Nanobody design against the PRD domain of Staphylococcus epidermidis GlcT

Target sequence: DISVINKLINKSITIIETDLQHSIDKQTIQYQRFIRHIQFLIYRLTKGEYLEAQENFISMIKTMYPRSFNTAYKILKMIQREFSVYVYEAEIVYLTLHINHFEVQISSE

Starting nanobody, with each chain numbered sequentially: EVQLLESGGGEVQPGGSLRLSCAASGFAISSSFMSWYRQAPGKQREWVSVIETSGKTHYAESVKGRFTISRDNAKNTLYLQMSSLRAEDTAVYYCVRIYIYYEGGEWYIDAYWGQGTLVTVKP

Here is the predicted structure of the unmutated complex.
């Protein structure tokens, strides 16, 4: 459902903006790529797909990008609650990388 | 073809030291994140350490201060210096090439695993 997807996207952005204490420029390519990632994540959940191999990287990614990992965790818990689905922990790996990308872009301003 | 060949494993007394080596071919180790993982009998694979392309290093809490990851780019070889070894360090240790890239709006992680080298810490 497109309206549910848009709701989850908006909540995800709010979580990121809250953790970064900055607004996100929605007219950037980085924003568009993040939105596409959330759309694909939600699509995978509706199809029952999961990223089993990525479980090996959770501890490494958490250690490398602890703040982005925490923000990603909040987003995944929100999606799990609002969408009433199980979200595989490995999804946090890719989401952390996307969020870290935002943090780097904002810091370079 | 990417190949990773670990060596240096063996038996050691508690408190002892070992240095593991991983000879790489088919790529330059400086162009990838290089990592060590381990798997103890009956347990899942566990991340140990990683060295980024920049040379920045990260360690699992369980080994921080006791293990040191390093590389020699001229020899295309990754190392793990282990000290203050404990019984819980007994495991098969794997050299891993980790390639993290962004393509088509998505992140990808590819991993290439060596065959492993056994480290046994004796009672």
């Amino acid at each position: 459902d497109i309206s549910v997807i848009n709701k989850l996207i908006n909540k995800s952005i709010t979580i990121i903006e809250t953790d970064l204490q900055h607004s996100i420029d929605k007219q950037t390519i980085q924003y568009q790529r993040f939105i596409r990632h959330i759309q694909f994540l939600i699509y995978r959940l509706t199809k029952g797909e999961y990223l089993e191999a990525q479980e090996n990287f959770i501890s490494m990614i958490k250690t490398m990008y602890p703040r982005s990992f925490n923000t990603a965790y909040k987003i995944l818990k929100m999606i799990q609650r609002e969408f009433s689905v199980y979200v595989y922990e490995a999804e946090i790996v890719y989401l952390t990388l996307h969020i870290n990308h935002f943090e780097v872009q904002i810091s370079s301003e | 073809e990417v190949q990773l060949l670990e060596s240096g494993g063996g038996e050691v007394q508690p408190g002892g030291s070992l240095r593991l080596s991983c000879a790489a071919s088919g790529f330059a180790i400086s162009s990838s994140f290089m990592s060590w993982y381990r798997q103890a009998p009956g347990k899942q694979r566990e991340w140990v350490s990683v060295i980024e392309t920049s040379g920045k290093t990260h360690y699992a809490e369980s080994v921080k201060g006791r293990f040191t990851i390093s590389r020699d780019n001229a020899k295309n070889t990754l190392y793990l210096q282990m000290s203050s070894l404990r019984a819980e360090d007994t495991a098969v240790y794997y050299c891993v090439r980790i390639y993290i890239y962004y393509e088509g709006g998505e992140w990808y992680i590819d991993a290439y695993w060596g065959q492993g080298t056994l480290v046994t810490v004796k009672p």

All structures and changes in binding described here are computed predictions, not measurements.

1. The binder's CDR3 loop rests Tyr102 against target Arg33 and His98, while its Glu106 hydrogen-bonds to target His37. What does Tyr102Leu/Glu106Asp do? Result: predicted binding is slightly improved, and this design becomes the incumbent, the base for further replacements. Leu102 keeps only the Arg33 contact, while Asp106 lies against His37 and hydrogen-bonds to both histidines. The shorter acid may fit better here, but either replacement could be responsible.

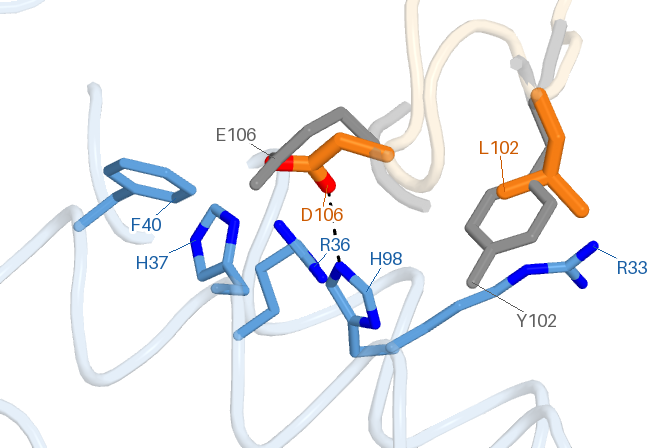
Tyr102Leu/Glu106Asp, with old side chains in gray, new ones in orange, and target residues including Arg33, His37 and His98 in blue. Throughout, dashed lines are the polar contacts of just the one model drawn; the discussion ignores those that don't recur across predictions.

2. His58 in the binder's CDR2 touches target Met64. What if it changes along with both new residues, in His58Met/Leu102Thr/Asp106Thr? Result: predicted binding is reduced, and the incumbent stays. Met58 reaches target Thr63 as well as Met64, but the threonines only graze target Arg33 and His37, and binder Ile100 and Ile109 leave target Leu97. New backbone hydrogen bonds may not repay the lost packing and histidine bonds.

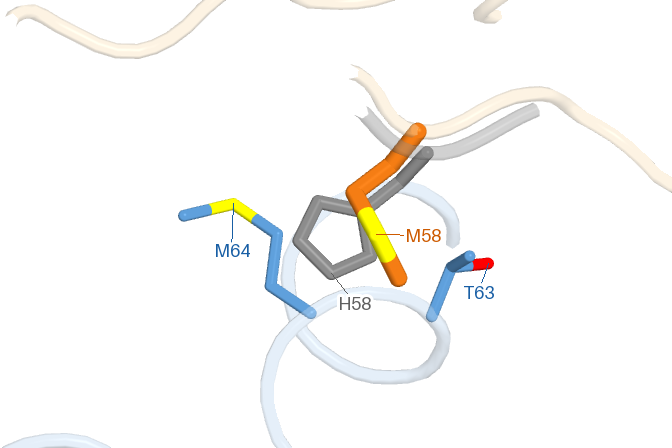
His58Met beside target Thr63 and Met64.

3. Binder Trp107 in CDR3 lies across target Tyr94, Leu97, His98 and His101, while Ile29 in CDR1 has no lasting contact. How does Ile29Val/Asp106Glu/Trp107Tyr fare? Result: predicted binding is essentially unchanged, so nothing is kept. Tyr107 covers the first three residues and hydrogen-bonds to His101, while Glu106 lacks the aspartate's bond to His98. A smaller aromatic ring seems tolerable, though gains and losses may cancel.

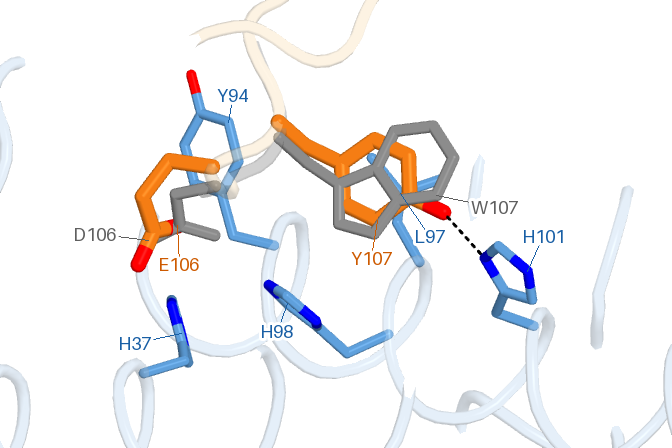
Asp106Glu/Trp107Tyr with target His37, Tyr94, Leu97, His98 and His101.

4. Binder Phe33 in CDR1 leans on target Met64, and binder Asp106 still bonds to target His37 and His98. What follows from Phe33Tyr/Asp106Glu? Result: the incumbent remains, with predicted binding about the same. Tyr33 keeps the Met64 contact and Glu106 keeps both hydrogen bonds, so these conservative replacements probably do much the same jobs as before.

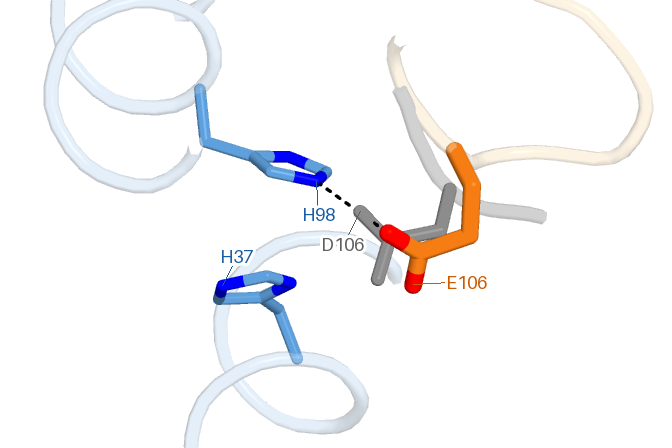
Asp106Glu near target His37 and His98.

5. Suppose Phe33, on target Met64, changes together with Trp107, which spans the target from Tyr94 to His101. What comes of Phe33Tyr/Trp107Pro? Result: the pair is predicted to boost binding and is carried forward. Tyr33 stays on Met64, and Pro107 touches just target Leu97 and His98. Binder Ile98 gains target Phe57, binder Ile109 gains Tyr94, and Asp106 trades its His37 bond for a salt bridge to target Arg33, while binder Ile100 and Leu102 lose contacts. Proline restricts the backbone and may reseat the loop, but its effect is not isolated.

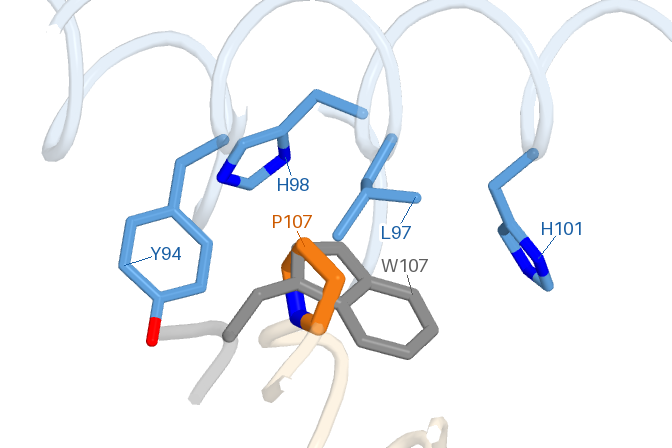
Trp107Pro against target Tyr94, Leu97, His98 and His101.

6. Binder Val50 in CDR2 sits on target Met60 and Met64, and Gly105 in CDR3 brushes target Arg33 and His98. What happens with Val50Trp/Gly105Glu? Result: predicted binding is reduced, and both are dropped. Trp50 keeps the methionines and hydrogen-bonds to target Thr63, while Glu105 reaches target Ile29 and His101. However, binder Tyr33, Glu52 and His58 all lose Met64, suggesting that the bulky ring crowds out its neighbours.

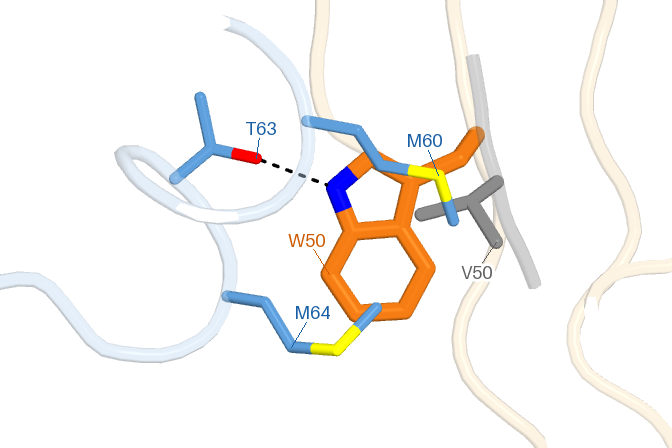
Val50Trp with target Met60, Thr63 and Met64.

7. Binder Ser31 and Ser32 in CDR1 have no stable partners, while Pro107 meets target Leu97 and His98. Where does Ser31Asn/Ser32Tyr/Pro107Trp lead? Result: predicted binding is about level, and the incumbent holds. Asn31 and Tyr32 find no partners either. Trp107 regains target Tyr94 and His101, but binder Ile98 loses target Phe57. The two loop arrangements may be similarly suitable.

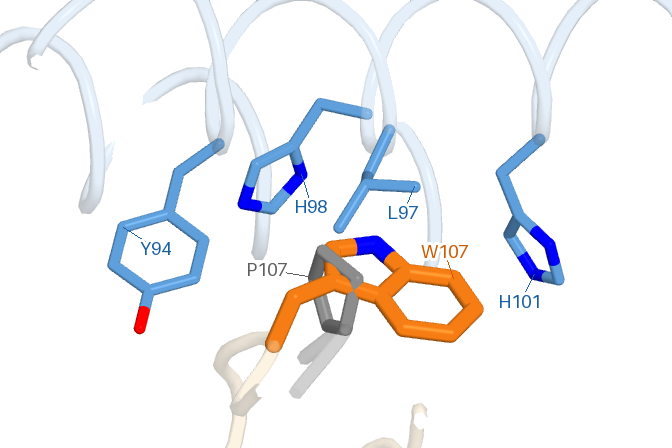
Pro107Trp among target Tyr94, Leu97, His98 and His101.

8. Binder Glu52 in CDR2 touches target Met64, and Asp106 pairs with target Arg33. What is the effect of Glu52Lys/Asp106Glu? Result: it is predicted to diminish binding and is set aside. Lys52 still touches Met64, while Glu106 leaves Arg33 for target His37. The cost could come from the charge reversal at 52, the longer acid at 106, or both.

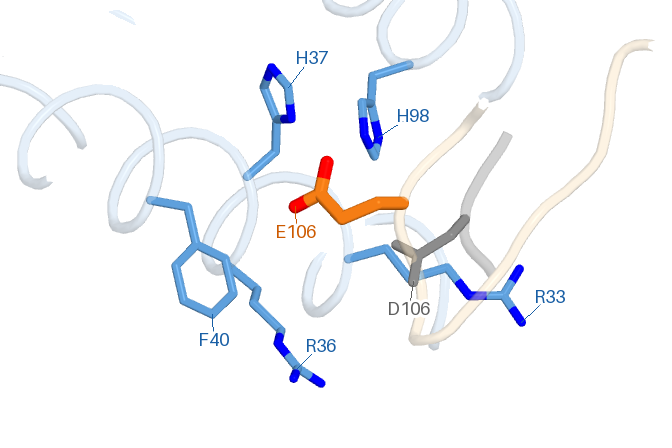
Asp106Glu with target residues including Arg33, Arg36 and His37.

9. In the binder's CDR3, Tyr99 has no steady partner, Gly104 skims target Ile29 and Arg33, and Tyr108 grazes target Tyr94. What about Tyr99Arg/Gly104Asn/Tyr108Arg? Result: predicted binding is slightly improved, and all three join the incumbent. Asn104 makes a backbone hydrogen bond with Arg33, while the arginines engage the target no more than the tyrosines did. That bond may help, though the three contributions cannot be separated.

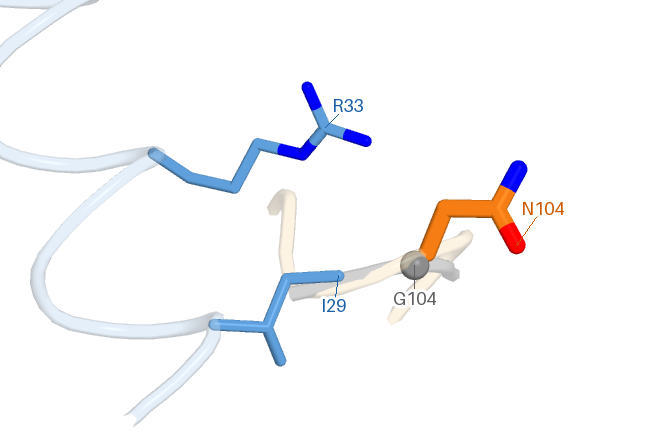
Gly104Asn beside target Ile29 and Arg33.

10. Binder Glu52 rests on target Met64, and Gly105 now lightly touches target Ile29, Gln30 and Arg33. How does Glu52Leu/Gly105Gln compare? Result: with predicted binding practically unchanged, neither is adopted. Leu52 keeps Met64, and binder Gln105 settles against target Ile29, Gln30 and His101, hydrogen-bonding to the last. Binder Asp106 loses its salt bridge, which may offset these gains.

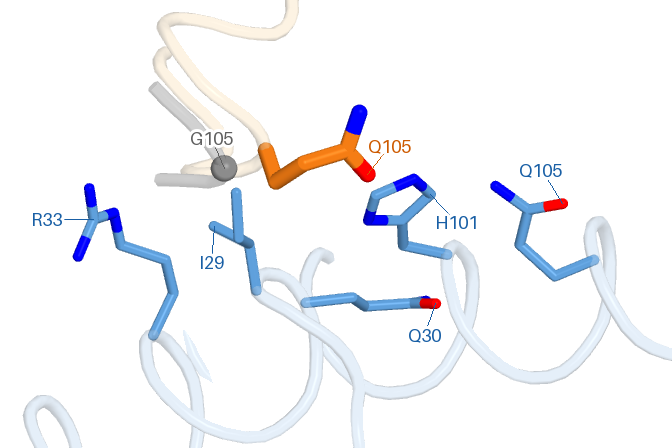
Binder Gly105Gln with the target's Ile29, Gln30, Arg33, His101 and Gln105.

11. Binder Leu102 now lies against target His101, with Asp106 paired to target Arg33. What does Leu102Ile/Asp106Glu bring? Result: predicted binding is reduced, leaving the incumbent in place. Ile102 holds His101, but Glu106 turns to target His37 and His98. Binder Asn104 loses its bond to Arg33 and binder Ile109 loses target Leu97, so small changes in shape may unsettle the wider loop.

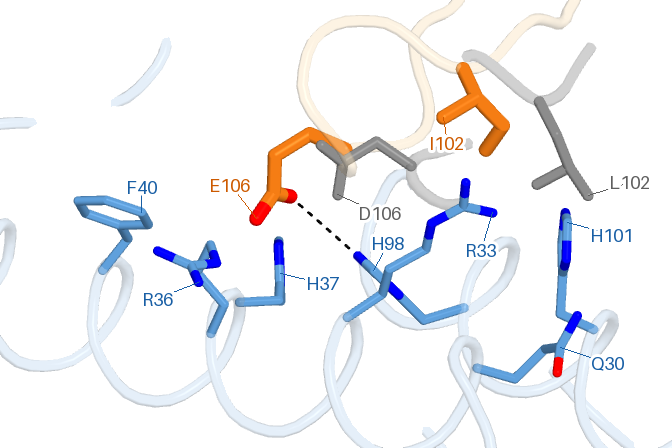
Leu102Ile/Asp106Glu with target residues including Arg33, His37, His98 and His101.

12. Binder Asn104 has its backbone bond with target Arg33, and Pro107 covers target Leu97 and His98. What would Asn104Asp/Pro107Trp do? Result: predicted binding hardly moves, and the pair is not retained. The backbone bond shifts to target Arg36, Trp107 adds target His101, and binder Asp106 exchanges Arg33 for target His37. The salt bridge appears dispensable when other contacts compensate.

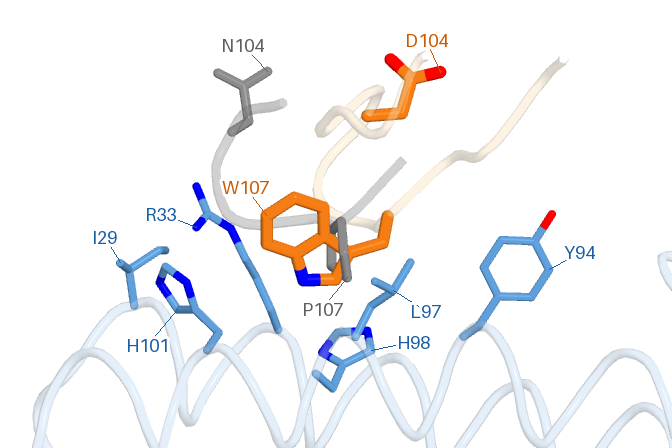
Asn104Asp/Pro107Trp with target residues including Arg33, Leu97, His98 and His101.

13. Binder Ala111 in CDR3 sits against target Phe57, while Asp106 bridges to target Arg33. How does Asp106Glu/Ala111Ser turn out? Result: the replacements are predicted to diminish binding and are discarded. Both new residues keep those interactions, and only the contact of binder Leu102 with target His101 is lost. The contacts explain little, although a polar hydroxyl may suit the phenyl ring poorly.

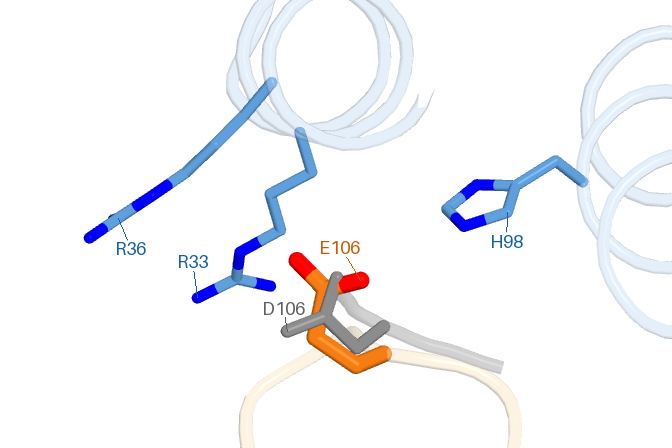
Asp106Glu near target Arg33, Arg36 and His98.

14. Binder Ala28 in CDR1 makes no lasting contact. What if it changes alongside the aspartate on target Arg33, in Ala28Pro/Asp106Glu? Result: predicted binding is reduced, so the incumbent stands. Pro28 gains no partner. Glu106 still touches Arg33 and hydrogen-bonds to target His98, but forms no salt bridge. Either the longer acid or proline's constraint on CDR1 might be responsible.

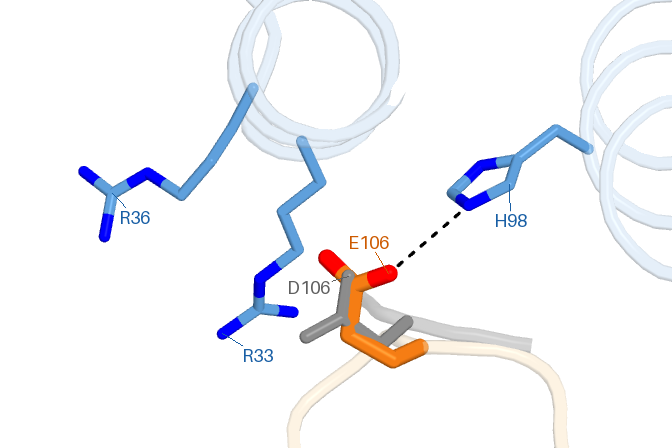
Asp106Glu alongside target Arg33, Arg36 and His98.

15. Binder His58 contacts target Thr63 and Met64, and Asp110 in CDR3 just reaches target Phe57. What is the outcome of His58Phe/Asp110Pro? Result: this pair is predicted to diminish binding and is not kept. Phe58 retains only Met64, and Pro110 has no steady contact. Binder Asn104 loses its bond to target Arg33, and Asp106 its packing there. Proline may distort CDR3, though the loss of Thr63 could also matter.

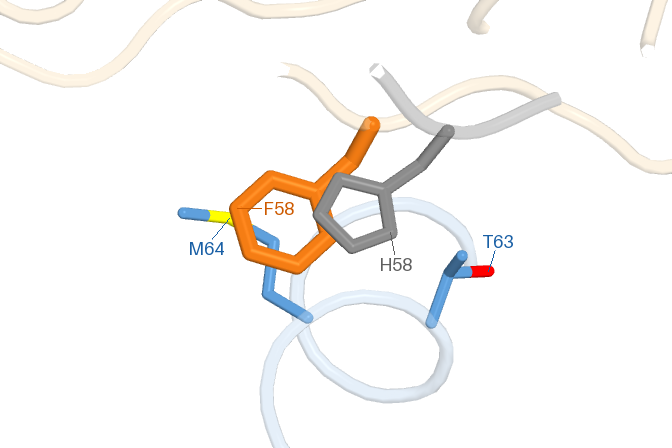
His58Phe beside target Thr63 and Met64.

The best design overall is the incumbent from round 9, carrying Phe33Tyr/Tyr99Arg/Tyr102Leu/Gly104Asn/Glu106Asp/Trp107Pro/Tyr108Arg. Its predicted binding is greatly improved over the start, and its interface is modelled with confidence.

Final sequence: EVQLLESGGGEVQPGGSLRLSCAASGFAISSSYMSWYRQAPGKQREWVSVIETSGKTHYAESVKGRFTISRDNAKNTLYLQMSSLRAEDTAVYYCVRIRIYLENGDPRIDAYWGQGTLVTVKP

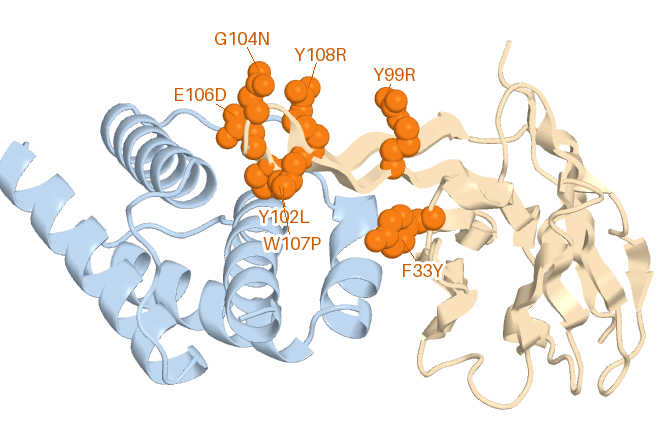
The final complex, with the target pale blue, the binder pale orange, and side chains that differ from the start as orange spheres.

What, then, does this target want? The predictions favor covering two largely hydrophobic helical patches. Target Met60, Thr63 and Met64 are met by binder Tyr33, Trp47, Val50, Glu52 and His58, with a compact side chain at 50 apparently leaving room for the rest. Target Phe57, Ile61, Tyr94 and Leu97 take the aliphatic side chains of binder Ile98, Ile109 and Ala111. Nearby, the binder's framework aromatics Tyr37 and Trp113 hold target Asn56.

Toward target Arg33, His98 and His101, the predictions favor a CDR3 with leucine at 102, a backbone hydrogen bond at 104 and a short acid at 106. Position 107 accommodates proline or an aromatic ring against target Leu97 and His98.

The predictions argue against glutamate at 106 once Tyr33 and Pro107 are present, since every such variant has reduced predicted binding. They also disfavor designs with bulk at 50, lysine at 52, methionine or phenylalanine at 58, threonines at 102 and 106, proline at 28 or 110, or serine at 111. Each of these comes with other replacements, so the individual warnings remain inferences.